# Reshaping a minibinder against hemerythrin

The surface this binder covers is a patch of loops and helical segments, where a stretch near the start of the target's chain lies beside its C-terminal end. It offers nonpolar side chains, positive charges and exposed backbone. The target is hemerythrin, an oxygen-carrying iron protein from Themiste dyscrita, and the binder is a helical miniprotein of 63 residues.

Target sequence: GFPIPDPYCWDISFRTFYTIVDDEHKTLFNGILLLSQADNADHLNELRRCTGKHFLNEQQLMQASQYAGYAEHKKAHDDFIHKLDTWDGDVTYAKNWLVNHIKTIDFKYRGKI

Starting binder: QSVAEKLFDRFLLTPEEQRSFERFLALKRRGDDEGIEKFPSPTLIFLKGLYLAYEEMEREARQ

Predicted structure:
């Protein structure tokens, strides 16, 4: 896996070089950080909302470009949404998921969408 | 370790991406703007972003 930043915050190593995507990623890092500081319904609901919006926006970019990896990428998105919808308090999982998703799965679409 | 190698490590560039960036960098060094604009649009967006990061890293290395 990739190192988890401490403090948990977006940094330039996470750049996809798509400014809108990078800005949305910063929001997700912040949402997970807030959840790690206080695991409550307000923080979880806000993370769920931001994550859902981000995934739909990213998928629209993939669909517009007819990106060959769309189906696999969408499955990863759907699995994480399910995790948030069945939230069990495992913030470490969420921290690892976002870091690894960006650096393994998102990085695959660089230069193709 | 060269600045280019640090860039490749920082952004986990694949060998194909590294070759594309090396071609882009060679065109930049020659001032061949016409050659640069022949990259497909999604590829060019990515390479231009990498180039800006590369330039920043070059400046930092010289300070």
């Amino acid at each position: 896996g990739f190192p988890i930043p401490d403090p948990y915050c977006w940094d330039i190593s996470f750049r996809t070089f798509y400014t809108i995507v990078d800005d949305e990623h910063k929001t997700l890092f912040n949402g997970i950080l807030l959840l790690s500081q206080a695991d409550n319904a307000d923080h979880l609901n806000e993370l769920r909302r931001c994550t859902g919006k981000h995934f739909l926006n990213e998928q629209q970019l993939m669909q517009a470009s007819q990106y060959a990896g769309y189906a696999e990428h969408k499955k990863a998105h759907d699995d994480f949404i399910h995790k948030l919808d069945t939230w069990d308090g495992d913030v470490t999982y969420a921290k690892n998921w976002l870091v690894n998703h960006i650096k393994t799965i998102d990085f695959k679409y660089r230069g193709k969408i | 370790q060269s600045v280019a190698e640090k860039l490749f490590d920082r952004f986990l560039l694949t060998p194909e991406e590294q070759r594309s960036f090396e071609r882009f960098l060679a065109l930049k060094r020659r001032g061949d703007d016409e050659g640069i604009e022949k990259f497909p649009s999604p590829t060019l967006i990515f390479l231009k972003g990498l180039y800006l990061a590369y330039e920043e890293m070059e400046r930092e290395a010289r300070q």

All structures and binding outcomes here are computed, not measured. Each round mutates the best design so far, called the incumbent, and is judged against it.

## Round 1: Phe46Tyr

Q: Phe46, in the binder's fourth helix, rests against the target's Phe17, Arg110 and Gly111. How should Phe46Tyr rank against the incumbent?

A: Level with it in predicted binding, so the starting design stays. Tyrosine keeps those contacts and hydrogen-bonds to target Arg110, while binder Ala53 meets target Phe17. However, binder Leu12 and Thr43 each give up a hydrogen bond, which may offset the gains.

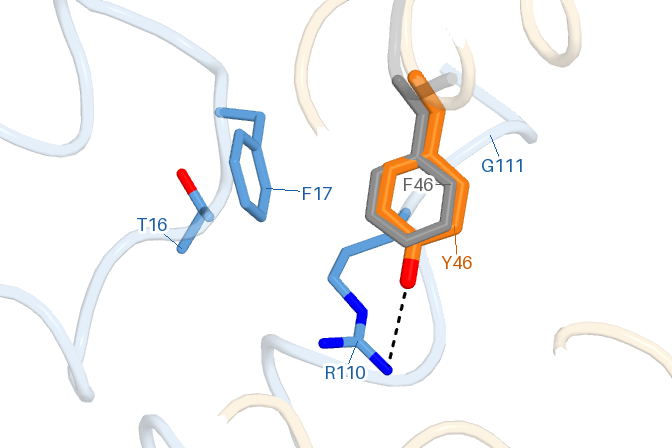
Phe46Tyr, with the old side chain in gray, the new one in orange, and target Thr16, Phe17, Arg110 and Gly111 in blue. Throughout, dashed lines are the polar contacts of just the one model drawn; the description keeps to bonds found in a majority of the models.

## Round 2: Asp9Arg

Q: Asp9, in the binder's first helix, has no lasting contact with the target. Does Asp9Arg make a better binder?

A: No, it is predicted to be no different, and is dropped. Arginine finds no steady partner either. Elsewhere, binder Ile45 and Ala53 reach target Tyr18 and Phe17, binder Glu56 forms a salt bridge with target Arg15, and binder Leu12 leaves target Lys103, apparently to no net effect.

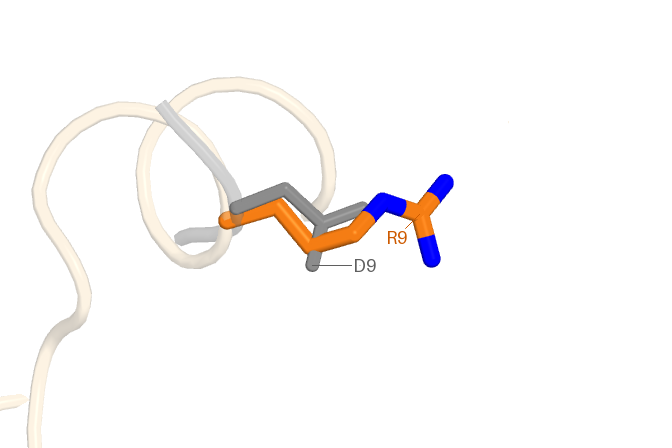
Asp9Arg, with no target residue near enough to draw.

## Round 3: Pro42Thr

Q: Binder Pro42, in the fourth helix, lies against target Lys112. Is binding enhanced by Pro42Thr?

A: No, modelled binding is essentially unaltered, and proline stays. Threonine retains target Lys112, adds Ile113 and hydrogen-bonds to the backbone of Gly111, while binder Ala53 touches target Phe17. The contacts do not explain why these additions bring no benefit.

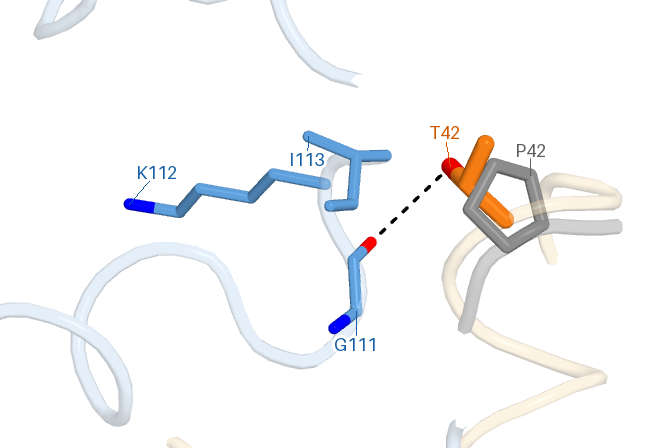
Pro42Thr beside target Gly111, Lys112 and Ile113.

## Round 4: Thr43Gln

Q: Binder Thr43, next along that helix, hydrogen-bonds to the backbone of target Gly111 through both its backbone and its side chain. Would you expect Thr43Gln to improve on the incumbent?

A: Yes, it is a predicted improvement and becomes the incumbent. Glutamine keeps only the bond between backbones, so the contacts do not account for the gain. One possibility is that it suits the helix better than threonine, which branches close to the backbone.

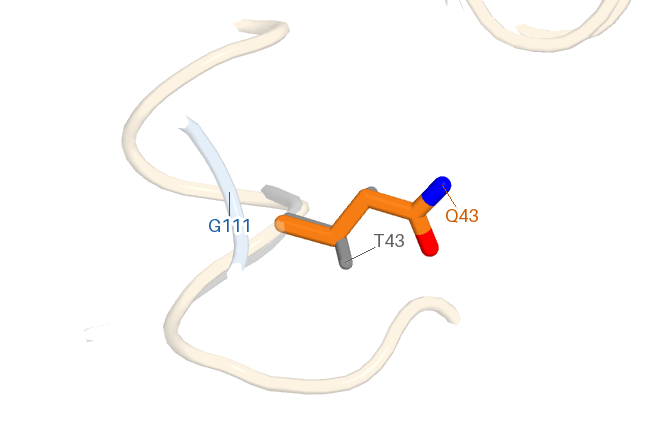
Thr43Gln next to target Gly111.

## Round 5: Gly49Ala

Q: Binder Gly49, also in the fourth helix, only grazes target Phe17. Does Gly49Ala leave binding unchanged?

A: No, computed binding goes up slightly, and the mutation is carried forward. Alanine settles against target Phe17, although binder Arg10 and Phe11 lose touch with target Ser13. The added methyl group plausibly covers a little of the target's ring and steadies the helix.

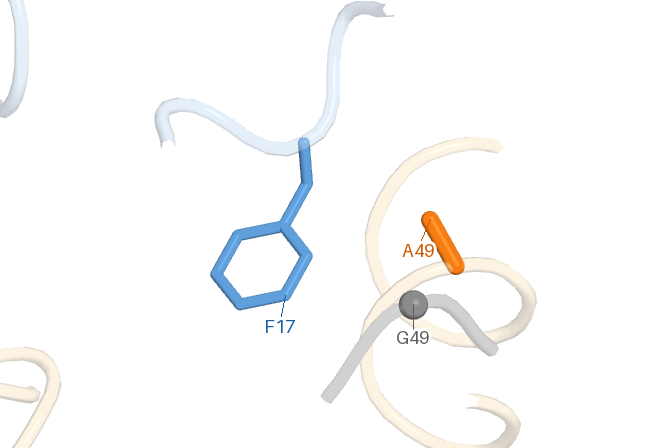
Gly49Ala beside target Phe17.

## Round 6: Phe11Tyr, Pro42Lys, Phe46Tyr and Ala49Gln

Q: Binder Phe11, in the first helix, touches target Phe17 and bonds through its backbone to target Arg110. Binder Pro42 meets target Lys112, binder Phe46 meets target Phe17, Arg110 and Gly111, and binder Ala49 meets that same Phe17. Where should Phe11Tyr, Pro42Lys, Phe46Tyr and Ala49Gln together rank?

A: Above the incumbent in predicted binding, so all four are kept. Binder Tyr11 adds contact with target Ile12 and Arg15, binder Lys42 adds target Ile113, and binder Tyr46 hydrogen-bonds to target Arg110, which loses its bond to binder Leu12. Binder Gln49 stays on target Phe17. Broader coverage may be responsible, but no single mutation can take the credit, and Phe46Tyr alone is neutral in round 1.

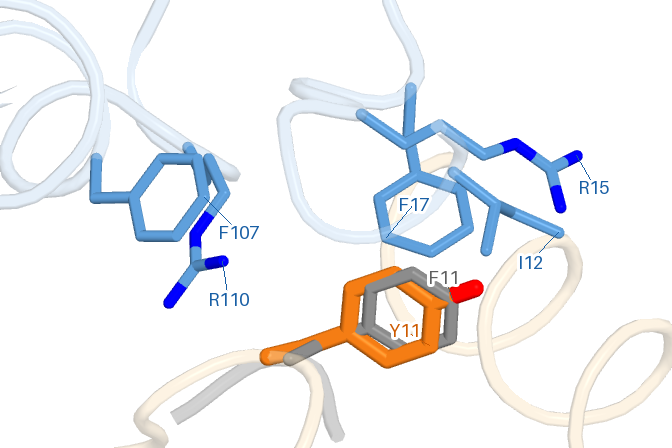
Phe11Tyr among target Ile12, Arg15, Phe17, Phe107 and Arg110.

## Round 7: Glu34Ala

Q: Glu34, in the binder's third helix, has no consistent partner on the target. Does Glu34Ala make a better binder?

A: No, the prediction is about the same, and glutamate stays. Alanine makes no steady contact either, so this position probably matters little to the interface.

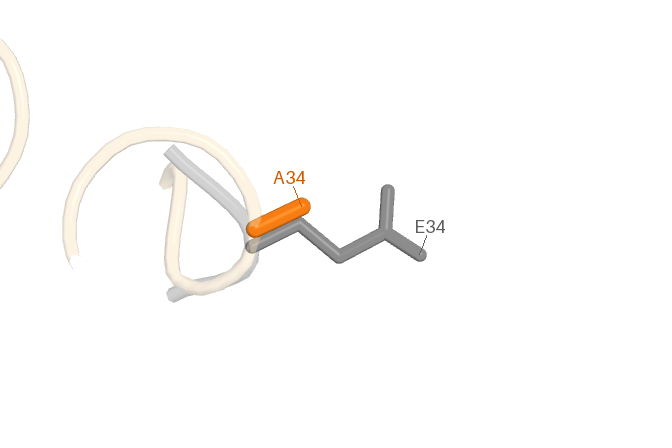
Glu34Ala, with no target residue close enough to show.

## Round 8: Leu12Trp

Q: Binder Leu12, in the loop after the first helix, nestles against target Phe2, Lys103 and Phe107. Is binding enhanced by Leu12Trp?

A: No, predicted binding is essentially unaltered, and leucine remains. Tryptophan touches the same residues and restores the backbone hydrogen bond to target Arg110. Target Lys112 gains a salt bridge with binder Glu16 but loses binder Lys42, and binder Ala53 leaves target Phe17. Leucine may already cover this largely nonpolar patch well enough.

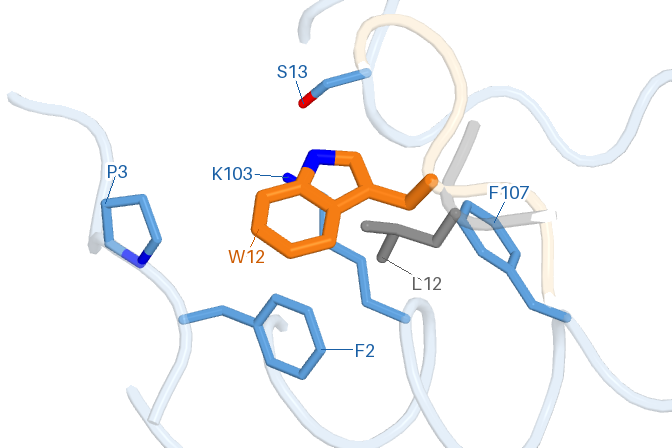
Leu12Trp with target Phe2, Pro3, Ser13, Lys103 and Phe107.

## Round 9: Gln43Arg

Q: Binder Gln43 holds target Gly111 backbone to backbone. Would you expect Gln43Arg to be an improvement?

A: No, the two are computed to be roughly equal, so glutamine stays. The backbone bond persists, and binder Arg10 picks up target Ser13. This fits the earlier inference, since glutamine and arginine both suit helices better than threonine does.

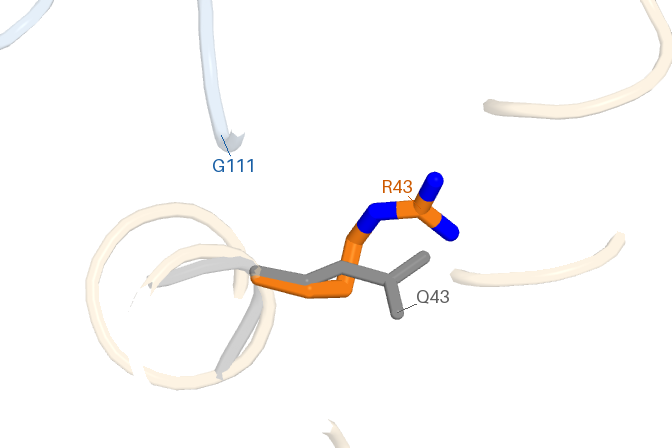
Gln43Arg next to target Gly111.

## Round 10: Gln49Arg

Q: Binder Gln49 leans on target Phe17. Does Gln49Arg leave binding unchanged?

A: Yes, modelled binding is about the same, and the incumbent stands. Arginine still lies against target Phe17 and also hydrogen-bonds to its backbone. Such a bond may earn little if it merely replaces bonds to water.

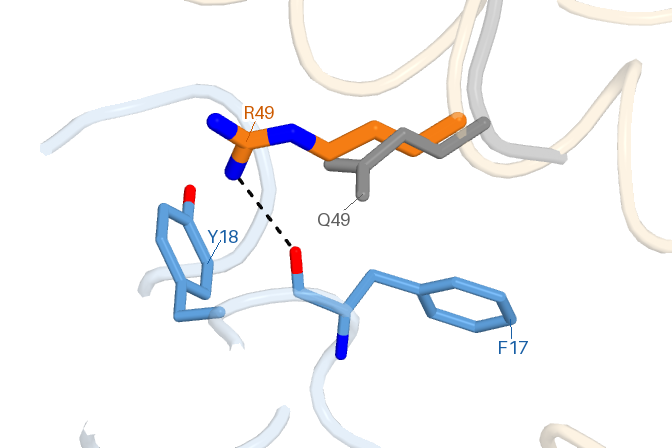
Gln49Arg beside target Phe17 and Tyr18.

## Round 11: Gln49Met

Q: Gln49Met makes that same binder neighbor of target Phe17 nonpolar. How should it rank?

A: Level with the incumbent in the prediction, so it is not kept. Methionine also rests on target Phe17. With glutamine, arginine and methionine faring alike, reaching the ring seems to matter more than the chemistry of the side chain's tip.

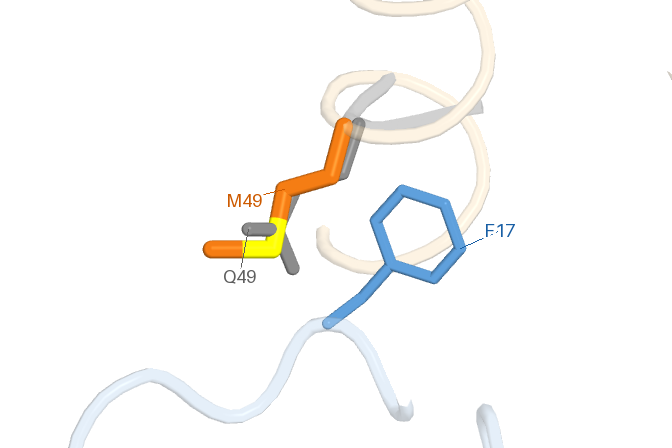
Gln49Met beside target Phe17.

## Round 12: Tyr11Trp

Q: Binder Tyr11 touches target Ile12, Arg15 and Phe17, and its backbone bonds to target Arg110. Does Tyr11Trp make a better binder?

A: Yes, it is predicted to, and it becomes the incumbent. Tryptophan keeps these contacts, reaches target Ser13 and hydrogen-bonds to the backbone of target Ile12. Its larger ring system probably fills the site more fully while presenting its NH to a backbone carbonyl.

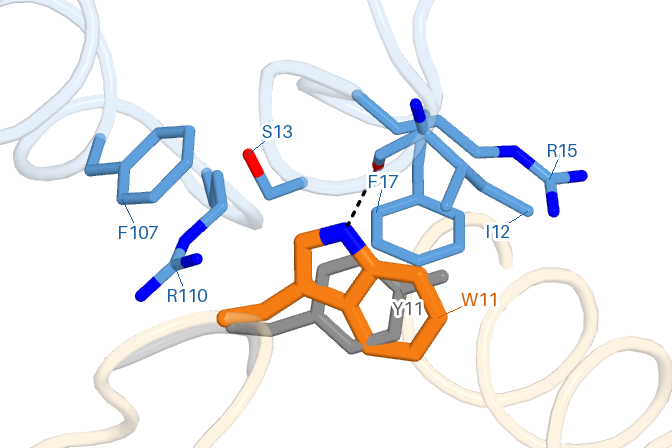
Tyr11Trp among target Ile12, Ser13, Arg15, Phe17, Phe107 and Arg110.

## Round 13: Trp11Phe, Lys42Asn, Gln43Thr and Tyr46Phe

Q: Binder Trp11 spans target Ile12, Ser13, Arg15 and Phe17, and binder Lys42 touches target Ser65, Lys112 and Ile113. Binder Gln43 and Tyr46 hydrogen-bond to target Gly111 and Arg110, respectively. Is binding enhanced by combining Trp11Phe, Lys42Asn, Gln43Thr and Tyr46Phe?

A: No, predicted binding is greatly diminished, and the set is discarded. Binder Phe11 loses target Ile12, Ser13 and Arg15, binder Asn42 loses target Ser65, and binder Phe46 lacks the hydrogen bond to target Arg110. Binder Thr43 and Leu12 recover their original hydrogen bonds. Rounds 4 and 12 make positions 43 and 11 likely contributors, but the effects cannot be separated.

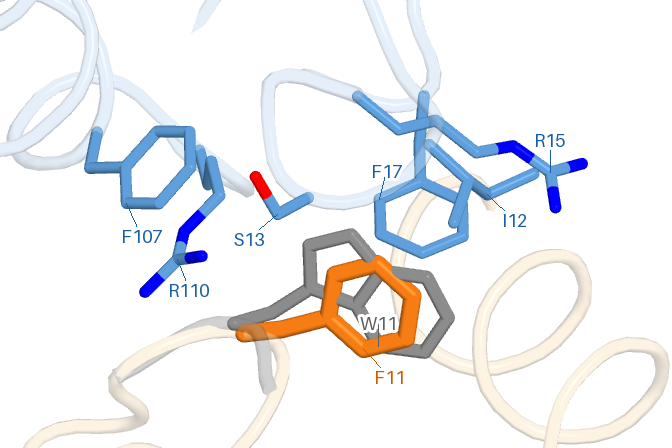
Trp11Phe with target Ile12, Ser13, Arg15, Phe17, Phe107 and Arg110.

## Round 14: Trp11Leu

Q: Binder Trp11 lies across target Ile12, Ser13, Arg15 and Phe17, bonding to the backbone of the first. Would you expect Trp11Leu alone to improve on the incumbent?

A: No, it is a large predicted step backward, and tryptophan stays. Leucine keeps the target's Ser13 and Phe17 and the backbone bond to Arg110, but loses Ile12 and Arg15. Target Phe17 gains a hydrogen bond from binder Gln49 and loses binder Ala53. Being nonpolar is apparently not enough here: the site seems to reward a broad ring that can donate a hydrogen bond.

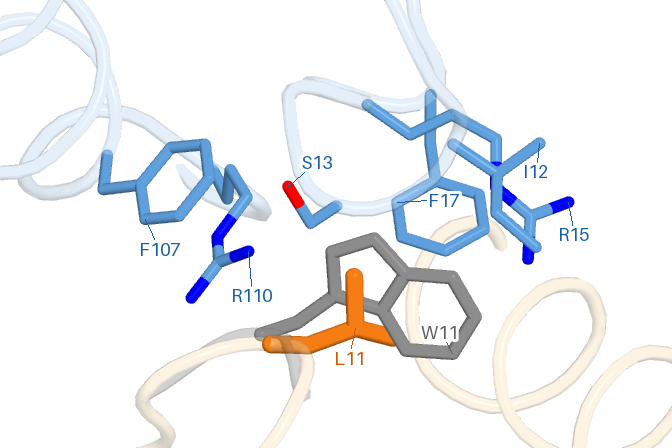
Trp11Leu with target Ile12, Ser13, Arg15, Phe17, Phe107 and Arg110.

## Round 15: Leu7His, Trp11Tyr, Asp33Glu and Lys42Glu

Q: Binder Leu7 and Asp33, in the first and third helices, have no stable target contacts. Binder Trp11 covers target Ile12, Ser13, Arg15 and Phe17, and binder Lys42 meets target Ser65, Lys112 and Ile113. Do Leu7His, Trp11Tyr, Asp33Glu and Lys42Glu leave binding unchanged?

A: No, computed binding goes down sharply, and the incumbent stands. The variant cannot be placed reliably on the target, so contacts offer no explanation. Trp11Tyr undoes an earlier gain, and Leu7His might disturb the binder's fold, but no mutation can be singled out.

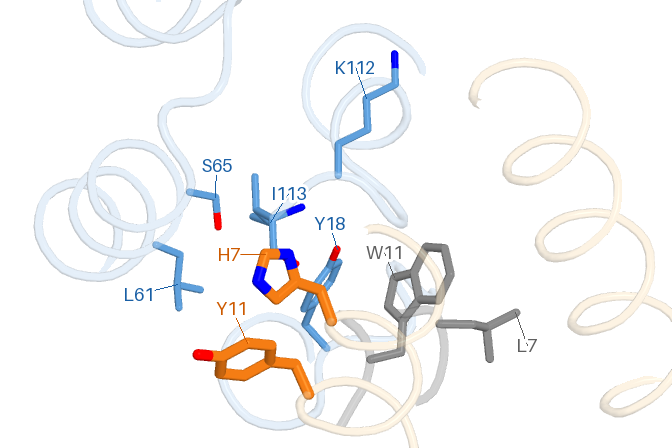
Trp11Tyr and Leu7His, with the old binder laid onto the new pose and target Tyr18, Leu61, Ser65, Lys112 and Ile113 drawn.

## What this target wants from a binder

The best design is the one from round 12, carrying Phe11Trp, Pro42Lys, Thr43Gln, Phe46Tyr and Gly49Gln. It is predicted to bind far better than the start, and its interface is modelled with confidence.

Final binder: QSVAEKLFDRWLLTPEEQRSFERFLALKRRGDDEGIEKFPSKQLIYLKQLYLAYEEMEREARQ

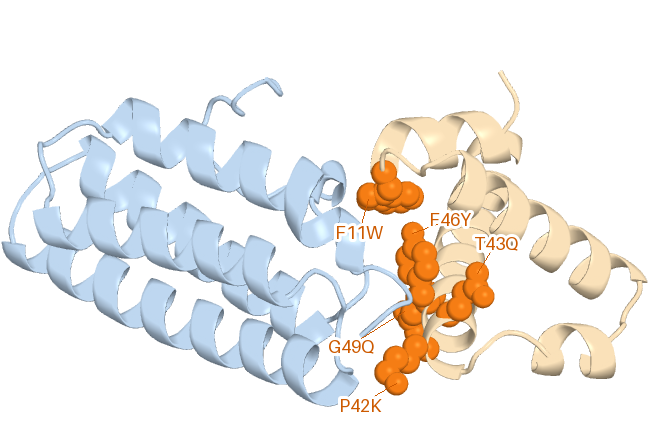
The final complex, with the target in pale blue, the binder in pale orange, and side chains that differ from the start as orange spheres.

The predictions favor surrounding target Phe17, here with binder Trp11, Tyr46, Gln49, Leu50 and Ala53. Target Arg110 is held by a salt bridge from binder Glu17 and by hydrogen bonds with binder Tyr46 and the backbone of Trp11. The clearest preference is for tryptophan at binder position 11.

Binder position 43 grips target Gly111 through its backbone and does well with helix-friendly glutamine or arginine. Position 49 favors a side chain that reaches target Phe17, polar or not. Position 12 accepts leucine or tryptophan against target Phe2 and Phe107, and position 46 accepts phenylalanine or tyrosine. Lysine at position 42 meets the target's C-terminal end, though its own contribution is never isolated.

The predictions argue against shrinking binder Trp11, against threonine at 43 and, more mildly, against glycine at 49. They give no reward for the single mutations outside the interface, and often none for an extra hydrogen bond.